Mutating a minibinder against a Burkholderia HEPN domain-containing protein

The target was a HEPN domain-containing protein from Burkholderia.

Target sequence: MSPLDFIEVARLLAASQNSEAAMRSAVSRAYYGALHNCNECVPKDFAPKAEEFVDASSHRAIIDAMERWGRQLVPRRTEAQQAARLISKLKRLRVQADYKVTTEWDVDASACIATAEKIVQLTTDASGKYCSRENG

Starting binder sequence: NEPIRALRRVIAYDQEDIPFYRKLIDYLRNSDDDDENREEKIAISEDMIRDLILTVRQIRRLLRRKEREAQ

In silico complex, binder last:
């Protein structure tokens, strides 16, 4: 399973355009794809510790790991910092998609997918260059 | 058929998460741990299950449409 599979499914759902439910699902899958890519890309030095893996809090642990990476004075920290901000924003938008079913839903699914794609780009690029320098 | 395979993979992944969150909720409800956030973690896990069920339904609808188009 690739994190990109979630983003592809988000695109397919958003292109269907047949319901608010499809759009909410698209945002949810885009977020999960971006989050899983963060988890795969975060260097071991910043990865969540075993005690942080309470499953409901695993999203928080991964986002916290991205924030740890973005705070360190290491190569590519700027990309990690930007990715950490974007994944936190996307998490908030996903909560709106999942929580606000009873009122006007104004979340732009296409914008969320684009944000998820940017997160994937930033984390993948940062991880590749970080690993080349550290060879870790 | 690349779209069809991606839809199937995500369905399978999401379906495996549902029993996982159910087990986590059972653990949290029966834990003796003095966790201030236990009730919040349970609520988040219940929301995850609801999201997964609804999302799998939407993906399945799209998959059936794509399969018909490919015949």
């Amino acid at each position: 399973m690739s994190p990109l599979d979630f983003i592809e499914v988000a695109r397919l759902l958003a292109a269907s355009q047949n319901s608010e439910a499809a759009m909410r699902s698209a945002v949810s899958r885009a977020y999960y794809g971006a989050l899983h890519n963060c988890n795969e890309c975060v260097p071991k030095d910043f990865a969540p510790k075993a005690e942080e893996f309470v499953d409901a809090s695993s999203h928080r642990a991964i986002i916290d790991a991205m924030e740890r990476w973005g705070r360190q004075l290491v190569p590519r920290r700027t990309e990690a910092q930007q990715a950490a901000r974007l994944i936190s924003k996307l998490k908030r938008l996903r909560v709106q998609a999942d929580y606000k079913v009873t009122t006007e839903w104004d979340v732009d699914a296409s914008a969320c997918i684009a944000t998820a794609e940017k997160i994937v780009q930033l984390t993948t690029d940062a991880s590749g260059k970080y690993c080349s320098r550290e060879n870790g | 058929n690349e779209p069809i395979r991606a839809l199937r993979r995500v369905i399978a992944y999401d379906q495996e998460d549902i029993p996982f969150y159910r087990k986590l909720i059972d653990y949290l409800r029966n834990s003796d741990d003095d966790d201030e956030n236990r009730e919040e973690k349970i609520a988040i896990s219940e929301d995850m299950i609801r999201d997964l069920i609804l999302t799998v339904r939407q993906i399945r609808r799209l998959l059936r449409r794509k399969e018909r188009e490919a015949q």

Every structure and outcome here is a computed view of the interface, not a laboratory measurement.

The first design carried I59Q, in the binder's second helix, where the isoleucine packed against target V9, L13 and R29. It was predicted to bind far more weakly than the starting binder, which remained the reference, meaning the best design so far. The variant could not be placed reliably on the target. Probably a polar amide was a poor substitute for a hydrocarbon side chain in this largely greasy spot.

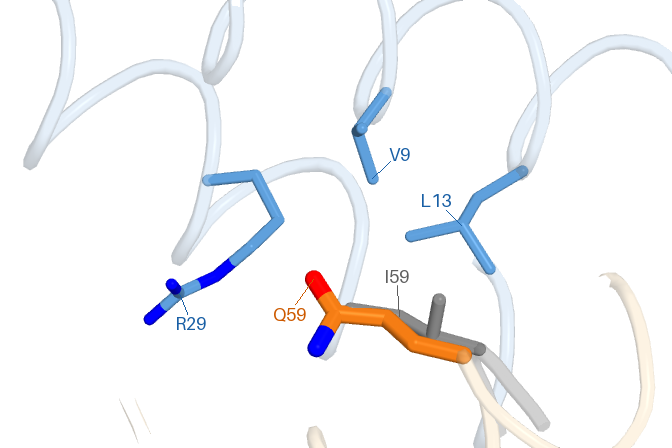
Binder I59Q with target V9, L13 and R29, showing the old side chain in gray, the new one in orange and target residues in blue. These views use one predicted model apiece and draw its polar contacts as dashes; the text counts only contacts that most of the models share.

S45I changed a second-helix serine that only grazed target A56. Predicted binding was much weaker, and no dependable binding arrangement emerged. A bulky, branched isoleucine may not have fitted where the small serine approached the target.

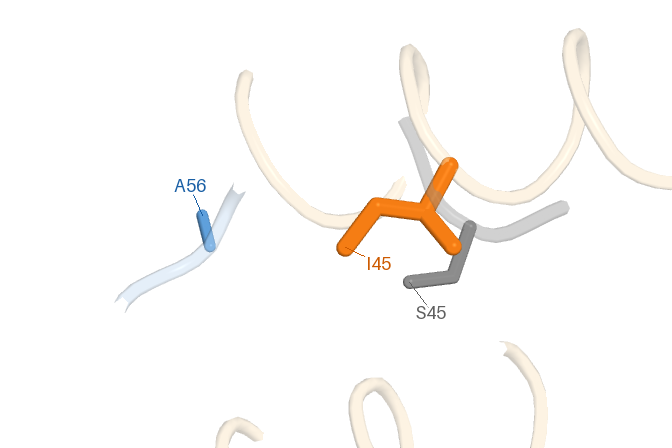
Binder S45I beside target A56.

In the first helix, R9Y replaced an arginine that formed a salt bridge with target D5. This design was predicted to bind far more weakly, and its position on the target was uncertain. Tyrosine has no positive charge to offer an aspartate, so loss of the ion pair was the likely cost.

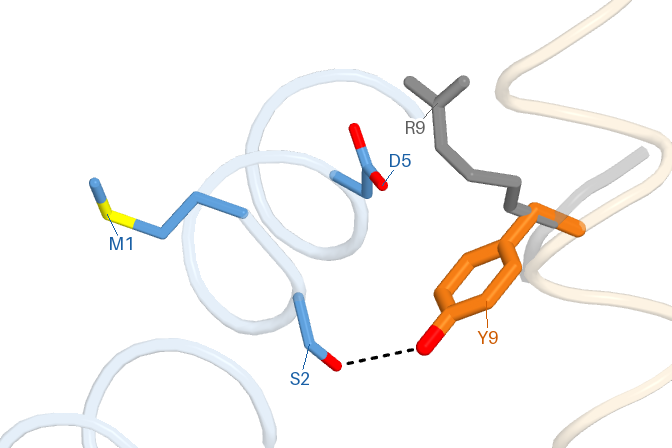
Binder R9Y with target M1, S2 and D5.

R65Q altered an arginine late in the second helix that brushed target S16 and N18. Predicted binding was essentially unchanged, and the mutation was not kept. The glutamine made only glancing contact with target Q17, suggesting that this position lay at the rim and contributed little.

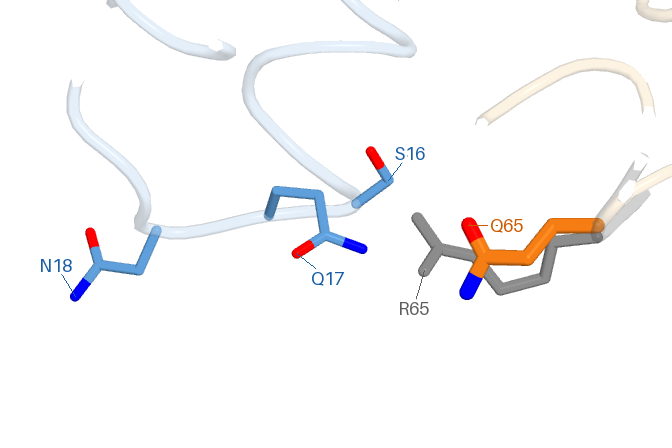
Binder R65Q near target S16, Q17 and N18.

V10F enlarged a first-helix valine nestled against target D5, F6 and V9. The design was predicted to bind much more weakly and had no trustworthy placement. Both side chains are hydrophobic, so size or shape was the probable problem: a phenyl ring in a space suited to valine could hold the helices apart.

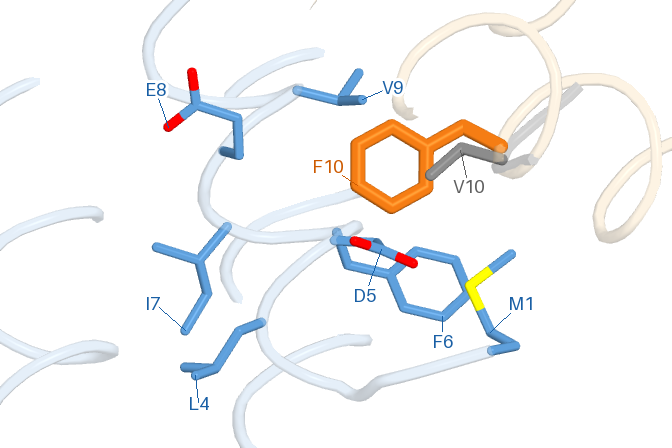
Binder V10F laid onto the reference pose, with nearby target residues including D5, F6 and V9.

I59Y put an aromatic residue in place of the isoleucine lying against target V9, L13 and R29. Binding was predicted to be far weaker, with no reliable model of the complex. Taken with I59Q, this suggested that the site needed a compact, nonpolar side chain, glutamine being too polar and tyrosine too large.

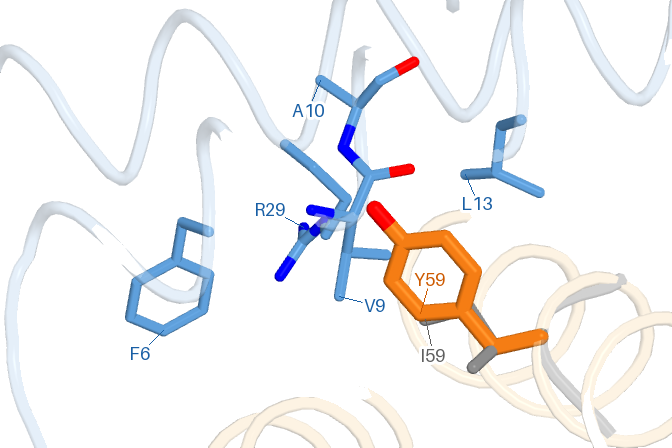
Binder I59Y laid onto the reference pose, among target F6, V9, A10, L13 and R29.

The next design combined D14K and L62E. In the first helix, D14 formed a salt bridge with target R29, while in the second, L62 rested on target L12 and L13. The design was predicted to bind far more weakly and could not be positioned with confidence. Lysine could have repelled the target arginine, and glutamate would have put a charge against leucines, but their effects could not be separated.

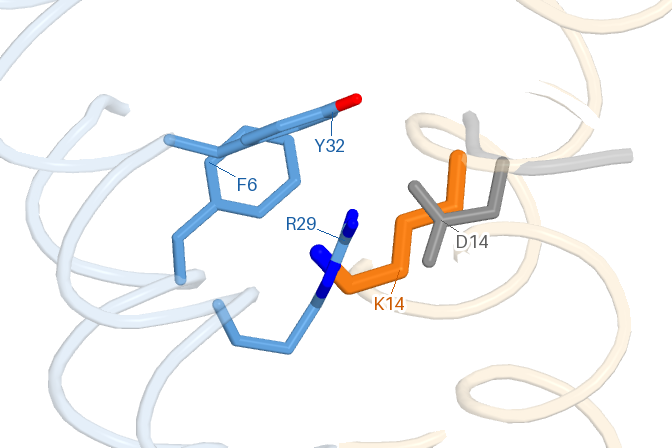
Binder D14K laid onto the reference pose, with target F6, R29 and Y32.

Q58N shortened a second-helix glutamine that lay along target A21, A22 and S25. The prediction was for much weaker binding. Asparagine made a hydrogen bond to target S25 but lost the packing. Since both residues end in an amide, the extra reach of glutamine was probably what mattered.

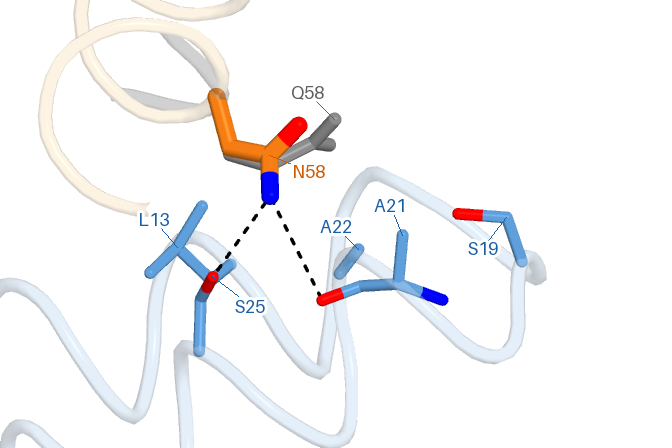
Binder Q58N with target L13, S19, A21, A22 and S25.

M48S and D51W came together in the second helix. M48 touched target H59. D51 made a hydrogen bond to target S28 and a salt bridge with target R29, while sitting against the like-charged target D98. This design was predicted to bind more weakly. Serine made no lasting contact, while tryptophan lay against target R24, A97 and D98 and hydrogen-bonded to the D98 backbone. Binder L24 also lost contact with target A56. The new contacts apparently did not repay those lost, although neither mutation could be blamed alone.

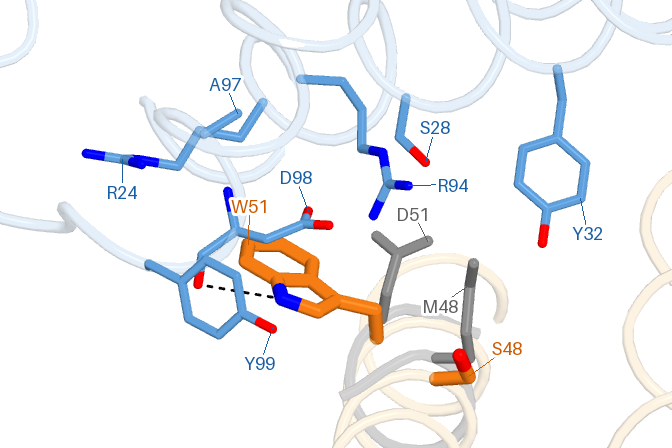
Binder M48S and D51W, with target residues including R24, S28, A97 and D98.

D14Q exchanged the aspartate paired with target R29 for a neutral amide. It was predicted to bind far more weakly, with no convincing placement. Here position 14 changed alone and no repelling charge was added, which pointed to the salt bridge itself as important.

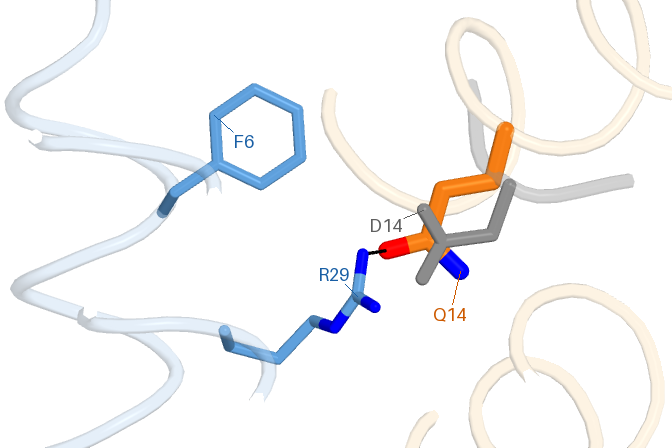
Binder D14Q beside target F6 and R29.

F20A removed a first-helix ring that had no consistent contact with the target. Predicted binding became weaker. Alanine made no stable contact either, and binder M48 lost its packing against target H59. Direct contacts at position 20 did not explain the result, though the ring may have supported neighboring binder side chains.

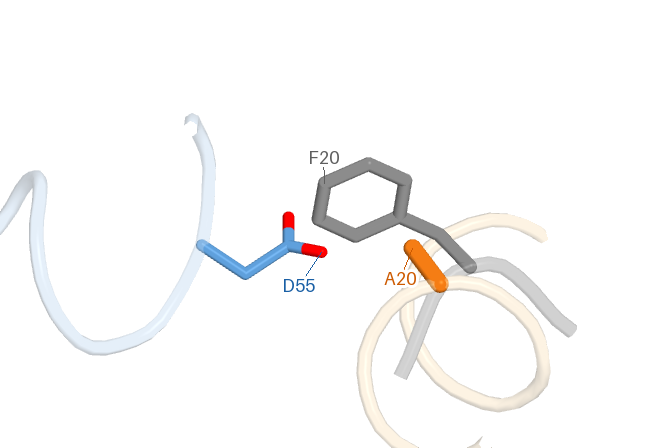
Binder F20A near target D55.

L24A trimmed a first-helix leucine that leaned on target D55 and A56. This design was predicted to bind more tightly and became the reference. Alanine still touched target D55, and binder Y21 now packed against target A56. The smaller side chain plausibly let this part of the binder settle more comfortably against the target.

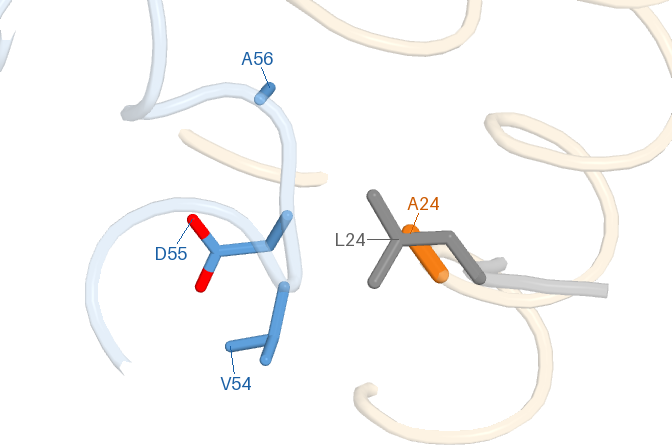
Binder L24A with target V54, D55 and A56.

With L24A in place, R29K changed the binder's own R29, a first-helix residue with no persistent target contact. Predicted binding stayed about the same, and the reference was retained. Lysine also failed to engage the target, so this charge-preserving swap probably left the interface undisturbed.

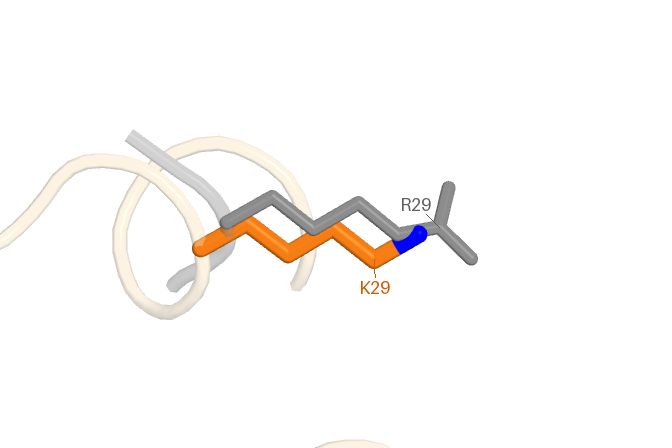
Binder R29K, with no target residue close enough to be drawn.

K41Y replaced a second-helix lysine that formed a salt bridge with target D55. The design was predicted to bind more weakly. Tyrosine found no steady partner, and packing was lost between binder Y13 and target H36 and between binder Y21 and target A56. The charge pair may have helped to seat the binder as a whole.

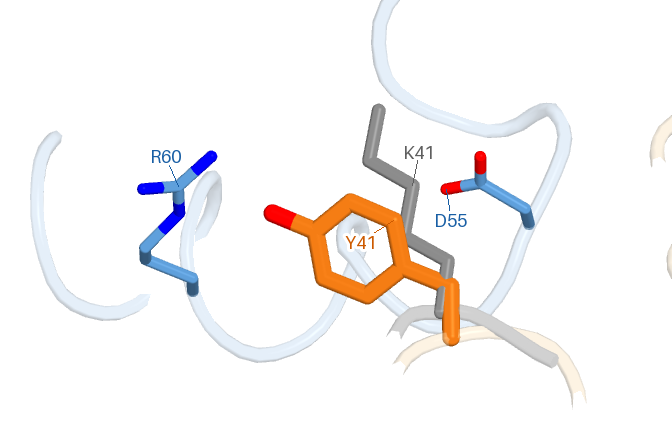
Binder K41Y with target D55 and R60.

Another design paired K41R with R65Q. In the reference, K41 bridged to target D55, and R65 now hydrogen-bonded to the backbone of target S16. The design was predicted to bind more tightly, and both mutations joined L24A in the reference. R41 kept the salt bridge, Q65 only skimmed target Q17, and binder Y21 gained contact with target D55. Arginine's longer, broader charged side chain may have suited that aspartate. The earlier neutral result for R65Q hinted that K41R was responsible, but K41R was never tested alone.

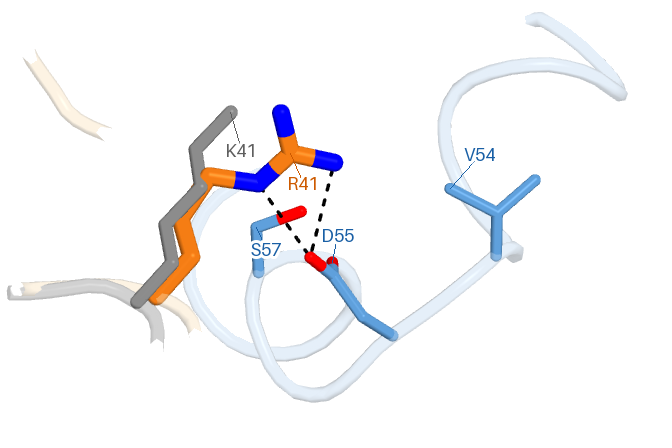
Binder K41R with target V54, D55 and S57.

L62V shortened the leucine resting on target L12 and L13. It was predicted to bind about as tightly as the reference and was not adopted. Valine made only light contact with target L12, L13 and S16, so this position seemed to tolerate looser packing, at least from a hydrophobic residue.

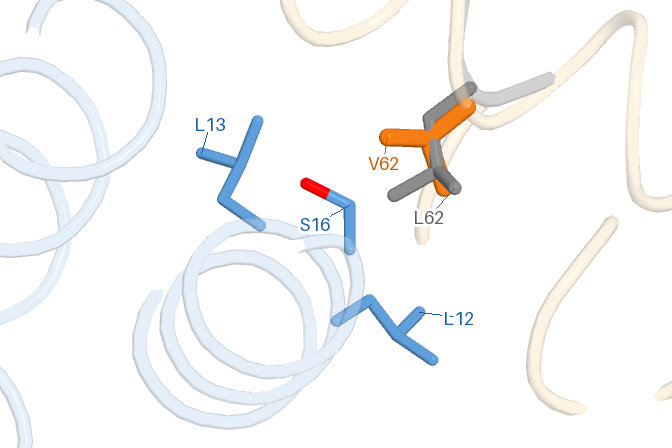
Binder L62V beside target L12, L13 and S16.

M48E put an acid in place of the methionine, which by now lay against target H59 and R94. The design was predicted to bind more tightly and became the reference. Glutamate formed a salt bridge with target R94, hydrogen-bonded to target Y32 and packed against target A56. Binder S45 gained a hydrogen bond to the target A56 backbone, while binder Y13 lost contact with target Y32. Glutamate probably suited this polar, basic patch by combining a negative charge with a reach that serine had lacked.

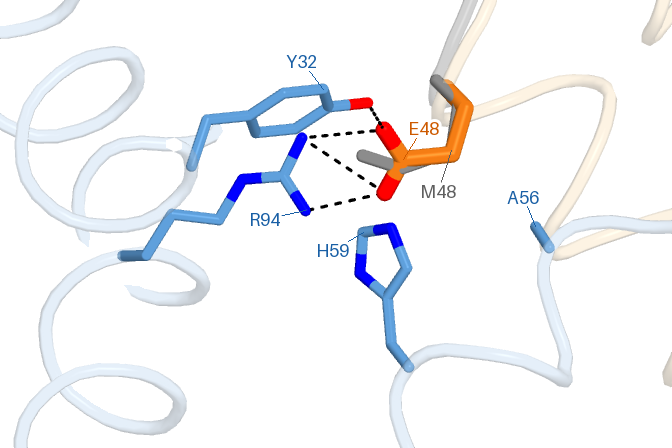
Binder M48E among target Y32, A56, H59 and R94.

A6V enlarged a first-helix alanine that lightly touched target D5, E8 and V9. Predicted binding was little changed, so alanine stayed. Valine packed against target D5 and E8, but binder Y13 lost its hydrogen bond to target H36. The gain and the loss may have offset each other.

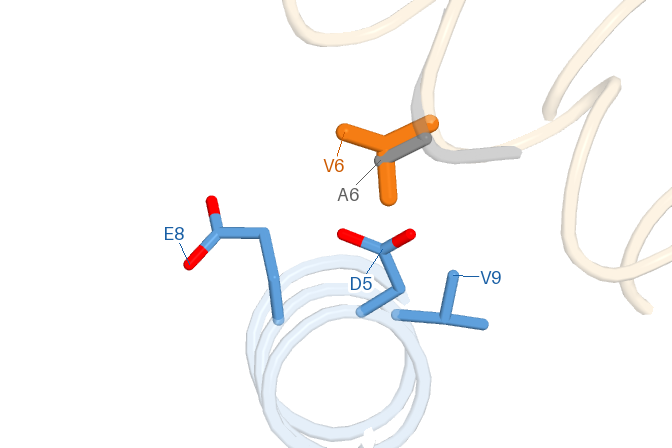
Binder A6V with target D5, E8 and V9.

The best design overall carried L24A, K41R, M48E and R65Q. It was predicted to bind far more tightly than the starting binder, and its interface was modelled with confidence.

Final binder sequence: NEPIRALRRVIAYDQEDIPFYRKAIDYLRNSDDDDENREERIAISEDEIRDLILTVRQIRRLLRQKEREAQ

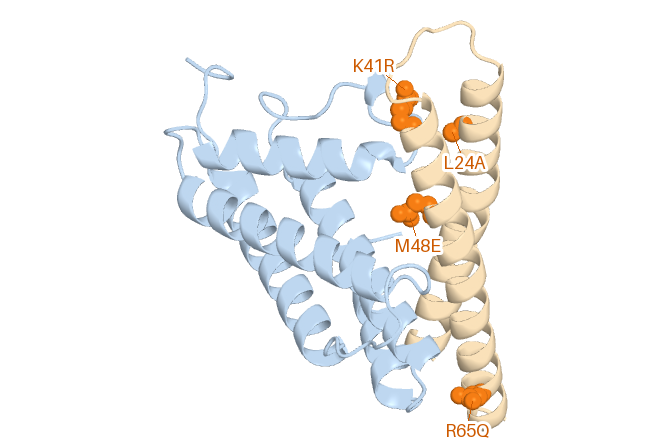
The whole final complex, with the target in pale blue, the binder in pale orange and side chains that differ from the start as orange spheres.

The predictions favored a binder that covered target F6, V9, L12 and L13 with closely fitting hydrophobic side chains. Binder V10 and I59 were sensitive: an aromatic ring at either, or an amide at 59, was strongly disfavored, whereas position 62 accepted leucine or valine. Binder P3, L7 and Y13 completed this surface but were never varied. Nearby, position 58 did far better with glutamine than with the shorter asparagine.

Around that surface, the predictions favored complementary charges: arginine at binder position 9 for target D5, aspartate at 14 for target R29, a basic residue at 41 for target D55, and glutamate at 48 for target R94 and Y32. Binder D51 paired with target R29 and R94, although its contribution was not isolated. Near target D55 and A56, the small binder residues A24 and S45 were preferred to larger ones. The changes to avoid were breaking those charge pairs, adding bulk where the proteins already met closely, and removing a ring such as binder F20 merely because it seemed idle; in the final model, that ring packed against target V54.